The target is inosine-5'-monophosphate dehydrogenase from Actinomycetota, possibly a single domain of it: MKIAQLITGKVPITIAADSTILELAAILHNHAIGALVVSNDGRNIEGIVSERDVVRAMPEHFSKFSNLHVRDVMTVDVVTATPDTSIDELMAIMTGRRIRHIPIVDGDGLLISIVSIGDIVKSKISELDDERQSLIGYINQ

The starting design is a 74-residue minibinder: SAAIERELERRFDRAEREAAAANSAGEIDQIWRTRKRLLINLYARGEISERVFRKFWQRVLALLEMADEMAAAQ

The site has a nonpolar patch, formed by target V55, M58 and F62, beside a charged region of target E51, R52, R56 and R100. The binder's second helix brings W32 against the first residues of both, and pairs R33 and K36 with target E51. Its third helix lays W57, L61 and L64 on the patch and turns D68 toward the arginines.

All structures and binding outcomes here are computed, not measured. Each design is built on, and compared with, the best so far, called the template.

Variant F53L+A71E has higher predicted affinity than the starting design. On the third helix, leucine 53 keeps the phenylalanine's contact with target F62, while glutamate 71 forms a salt bridge with target R100, which alanine only grazes. The new charge pair is a plausible cause, though neither change is tested alone. Both enter the template.

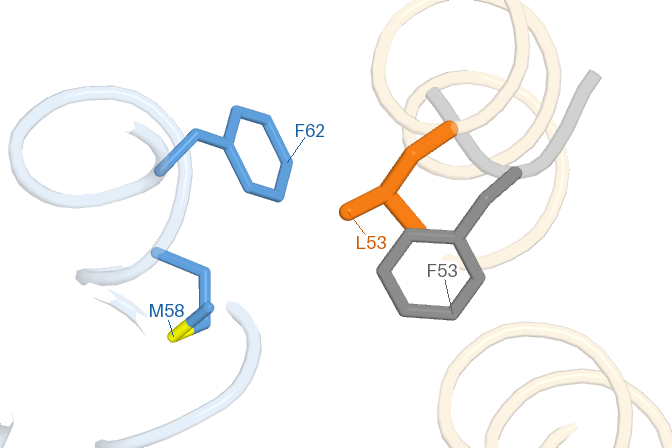
F53L beside target M58 and F62, with the old side chain gray, the new one orange and target residues blue. Throughout, dashed lines are the polar contacts of just the one model drawn; some don't hold up in repeat predictions, and the text doesn't count them.

With L53V+A67Q, the binder is predicted to hold the target less firmly. The shorter valine still meets target F62, and glutamine 67 gains a hydrogen bond to target R52. However, binder D68 loses its salt bridge to target R100, and binder R33 no longer rests against target E51. These losses may outweigh the added bond.

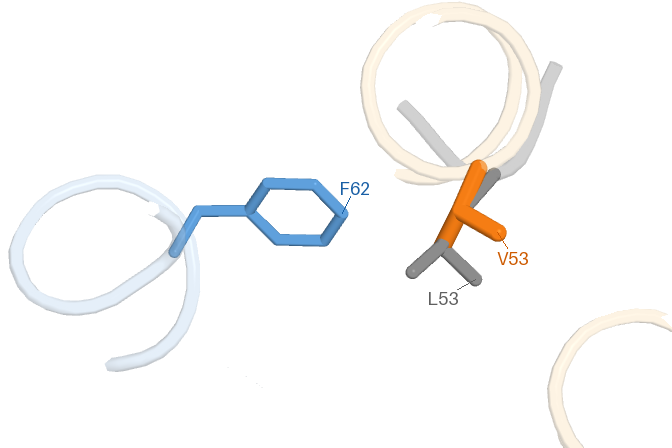
L53V beside target F62.

R54K+E65Q is expected to leave binding about as it is. Lysine 54 stays against target F62 but lacks arginine's hydrogen bond to the backbone of target P59. Position 65 gives up a marginal contact with target R56. A new hydrogen bond from binder E50 to the backbone of target S63 may compensate, and the template stands.

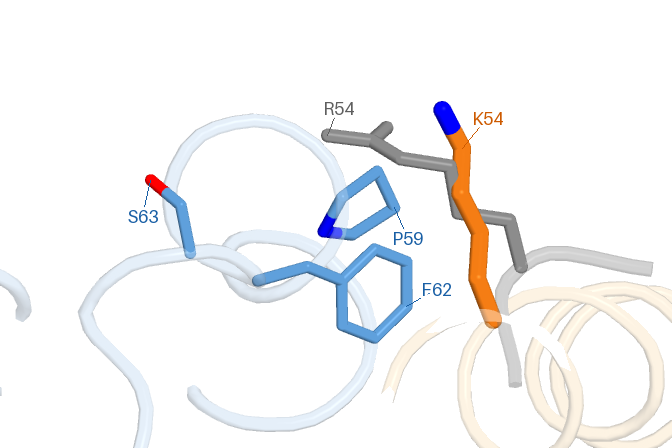
R54K with target P59, F62 and S63.

R37Y+Y43R+A44G produces tighter predicted binding than the template. On the second helix, arginine 37 touches and hydrogen-bonds to target H29, whereas tyrosine spreads across target A25, A26 and H29. Arginine 43 preserves the contact with target F65, which glycine 44 now brushes, and binder I40 gains target A25. A flat ring plausibly suits the small alanine side chains, but the credit cannot be divided. All three changes are carried forward.

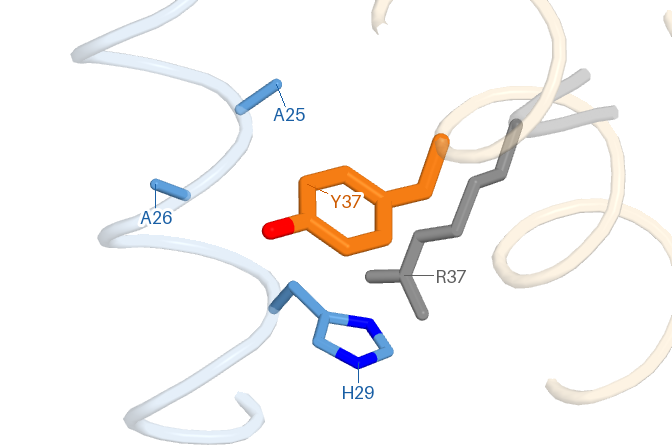
R37Y with target A25, A26 and H29.

In the presence of W32R+N41F, predicted binding appears greatly diminished. The variant cannot be placed reliably, so its contacts are unknown. In the template, binder W32 lies against target E51, R52 and V55, while binder N41 scarcely reaches target L22. Trading a broad ring for a positive charge near target R52 may be the difficulty.

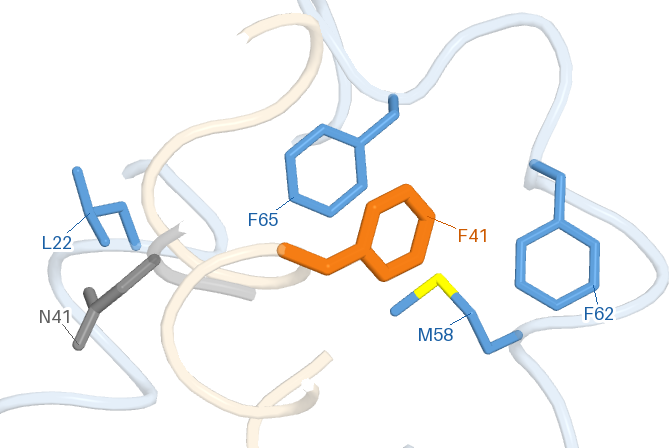
N41F, laid onto the earlier design's pose, with target L22, M58, F62 and F65.

The modelled grip of Y37A+D68E loosens sharply. Alanine 37 retains none of tyrosine's contacts with target A25, A26 and H29, and nearby binder I40 parts from target L22 and A25. Glutamate 68 pairs with target R52 and R56 but, unlike aspartate, misses R100. Both helices lose contacts, so this design alone cannot assign the cost.

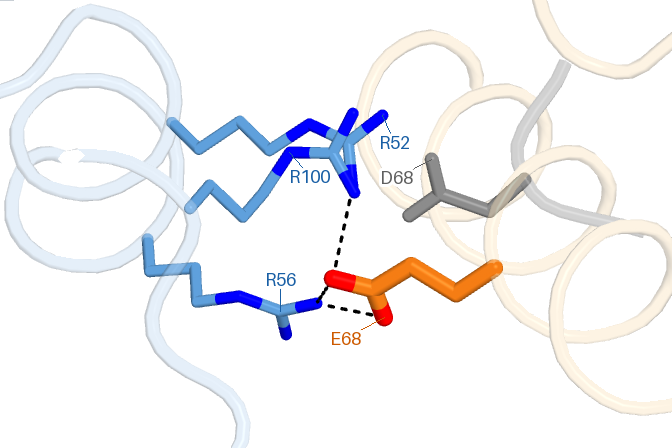
D68E with target R52, R56 and R100.

Variant R43H+E71V has much lower predicted affinity than the template. Histidine 43 fails to maintain arginine's contact with target F65. Valine 71 exchanges the salt bridge to target R100 for glancing contacts with target T95, R100 and I117. Lost packing and lost charge probably both matter, even though binder D29 now pairs with that arginine.

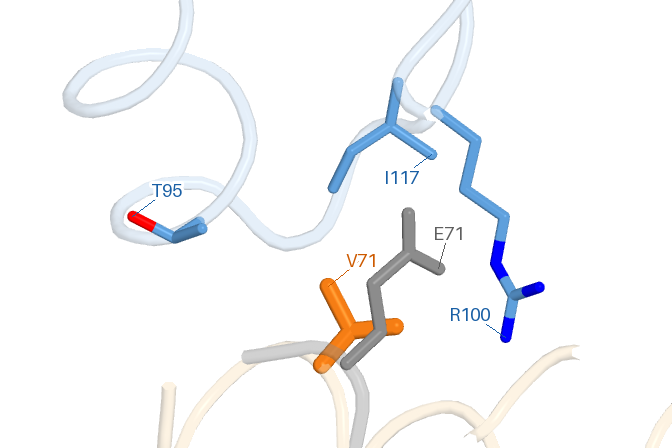
E71V with target T95, R100 and I117, the old binder laid onto the new pose.

With R33A+G44D+L53F, the binder is predicted to hold the target far less firmly. Alanine 33 surrenders the packing and salt bridge with target E51, and aspartate 44 finds no steady partner. Phenylalanine 53 reaches target M58 as well as F62, but binder E50 leaves target F62 and S63. The broken charge pair is one likely contributor.

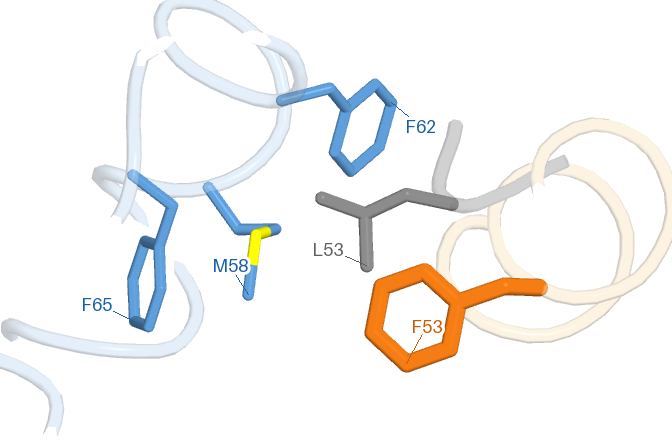
L53F with target M58, F62 and F65.

D29E+Y37V is expected to weaken binding greatly. The longer acid at 29 pairs with target R100 in addition to R52, yet valine 37, like alanine, loses target A25, A26 and H29. A short side chain apparently cannot span this gap, even when it is nonpolar.

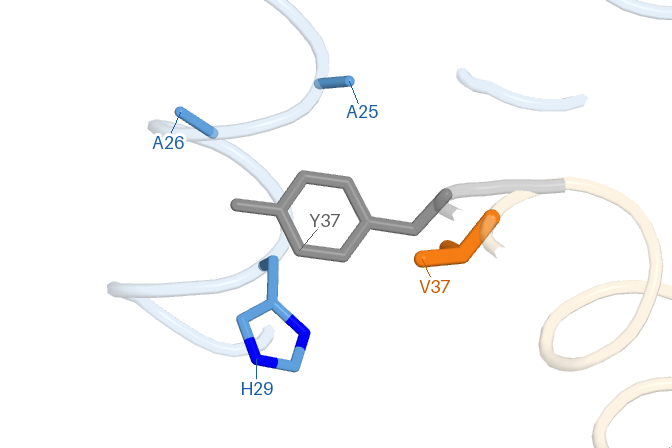
Y37V with target A25, A26 and H29.

L64K+D68A produces far looser predicted binding, with no dependable model of the complex. In the template, binder L64 rests on target R52 and V55, and binder D68 pairs with target R52, R56 and R100. Adding a positive charge while removing a negative one probably makes this stretch a poor match for the arginines.

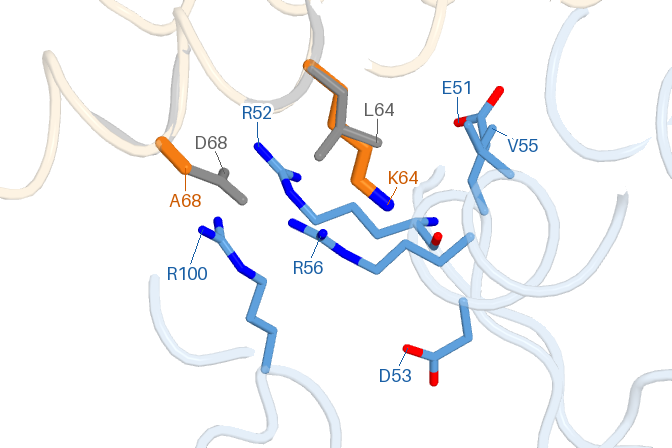
L64K+D68A, laid onto the earlier design's pose, near target R52, V55, R56 and R100.

In the presence of R35M+D68E, predicted binding appears essentially unaffected, and the template is kept. Neither residue at binder position 35 steadily touches the target. Glutamate 68 again holds target R52 and R56 while releasing R100. Its tolerance here suggests that Y37A accounts for most of the loss in Y37A+D68E.

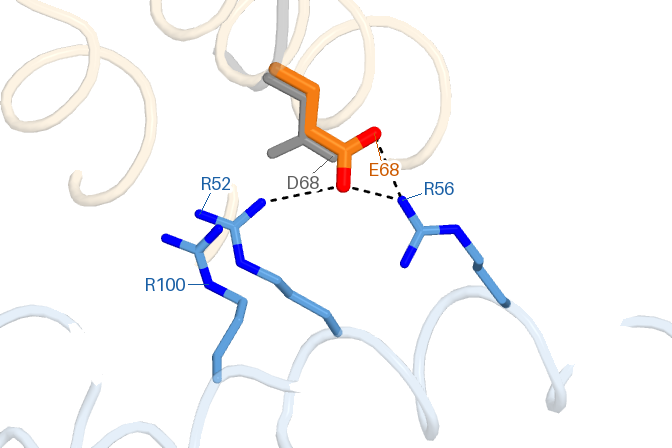
D68E beside target R52, R56 and R100.

The modelled grip of D29E+W57V loosens drastically, and no trustworthy arrangement emerges. Binder W57 in the template covers target V55, M58, P59 and F62 and hydrogen-bonds to the backbone of that V55. Valine offers neither the area nor the side-chain donor. It is a likelier cause than D29E, which preserves the charge facing target R52.

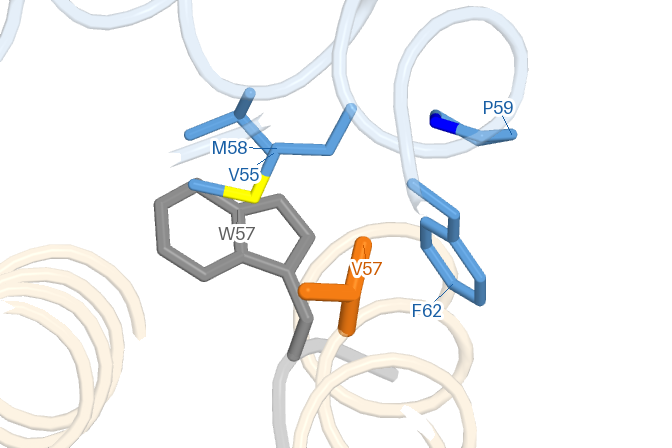
W57V with target V55, M58, P59 and F62.

Variant K36A+N41F has higher predicted affinity than the template. Where asparagine 41 only skims target L22, phenylalanine covers target L22, A25, A26 and H29, a largely nonpolar surface. Alanine 36 forfeits lysine's salt bridge with target E51, but binder Y37 now hydrogen-bonds to that glutamate and reaches target L28, perhaps using the vacated space. Both changes join the template, and the result points to W32R as the liability in W32R+N41F.

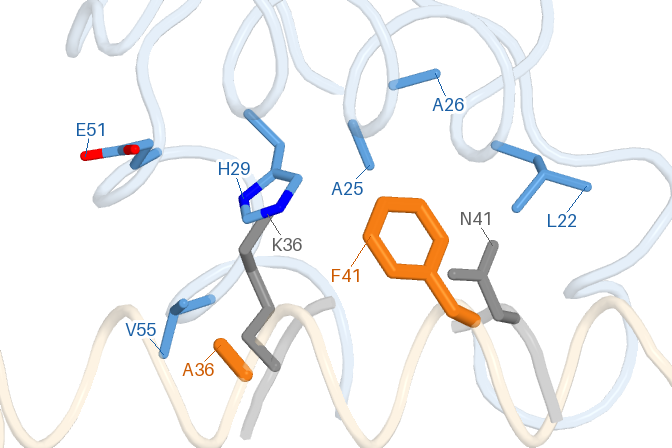
K36A+N41F with target L22, A25, A26, H29, E51 and V55.

With W32R+Y37R, the binder is predicted to hold the target much less firmly, and its placement becomes uncertain. In the template both rings touch target E51, with binder W32 extending to target R52 and V55, and binder Y37 to target A25, L28 and H29. Arginines might pair with the glutamate, but seemingly cannot replace this aromatic packing.

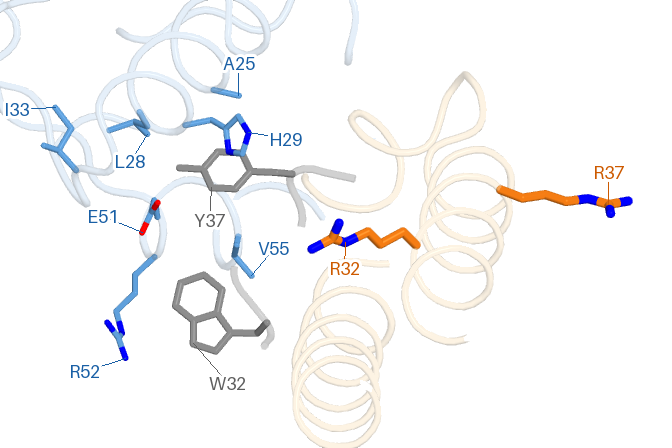
W32R+Y37R, laid onto the earlier design's pose, near target A25, L28, H29, E51, R52 and V55.

Y37W+E50D is expected to weaken binding. Tryptophan 37 keeps target A25 and H29 but loses target L28 and the hydrogen bond to E51. Binder F41 also loses target L22, A25 and A26, suggesting that the larger ring disturbs its neighbor. At position 50, glutamate lies against target F62 and S63, whereas the shorter aspartate merely grazes F62.

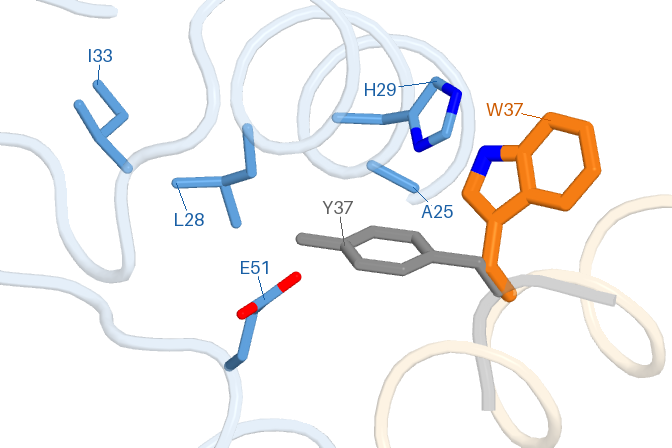
Y37W with target A25, L28, H29, I33 and E51.

I40A+R54Y produces much looser predicted binding than the template. Alanine 40 retains target F65 but loses A25, and binder Y37 comes away from target A25, L28 and H29. Tyrosine 54 contacts target F62, as arginine does. Isoleucine may therefore help to seat the adjacent ring, although its effect is not isolated.

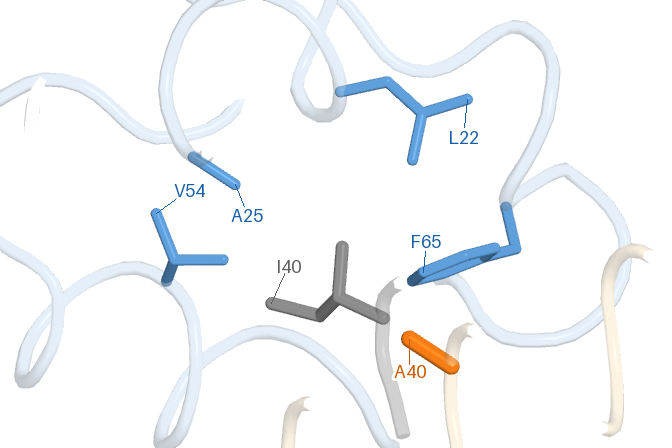
I40A with target L22, A25, V54 and F65.

In the presence of W32Y+G44V+W57M, predicted binding appears strongly diminished. Tyrosine 32 keeps target E51 and hydrogen-bonds to target R52, and methionine 57 keeps target M58 and F62. Neither covers target V55 as the tryptophans do, and the bond to its backbone disappears. Binder Y37 also loses target E51. Closer contact between valine 44 and target L22 and F65 apparently cannot make up the difference.

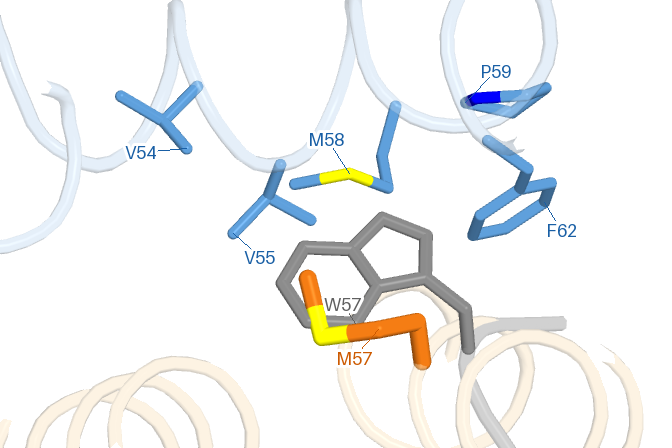
W57M with target V54, V55, M58, P59 and F62.

The best design overall carries K36A+R37Y+N41F+Y43R+A44G+F53L+A71E. Its interface is modelled with confidence, and it is predicted to bind far better than the starting design. Its sequence is: SAAIERELERRFDRAEREAAAANSAGEIDQIWRTRAYLLIFLRGRGEISERVLRKFWQRVLALLEMADEMEAAQ

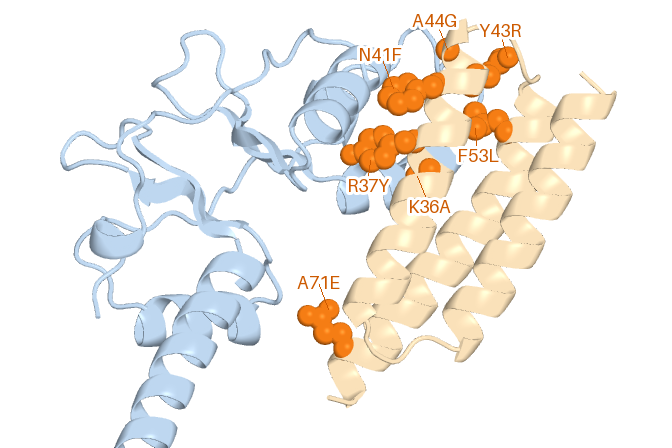
The final complex, with the target pale blue, the binder pale orange and side chains that differ from the start as orange spheres.

Against this target, the predictions favor broad rings on the nonpolar surfaces and acids beside the arginines. Tryptophans at binder 32 and 57, supported by leucines at 53, 61 and 64, cover the region around target V55 and F62. Tyrosine at 37, isoleucine at 40 and phenylalanine at 41 cover the target helix from L22 to H29, with alanine at 36 possibly leaving the tyrosine room to reach target E51. Arginine at 33 pairs with that same glutamate, and a long side chain at 43 meets target F65. Acids at binder 29, 68 and 71 complement target R52, R56 and R100, with either aspartate or glutamate acceptable at 68.

The predictions disfavor designs that replace either tryptophan, shrink positions 37 or 40, enlarge the ring at 37, strip the charge from 33, 68 or 71, or bring a new positive charge toward target R52. These lessons come from combined changes, and in several such designs an added salt bridge or hydrogen bond fails to offset the contacts lost elsewhere.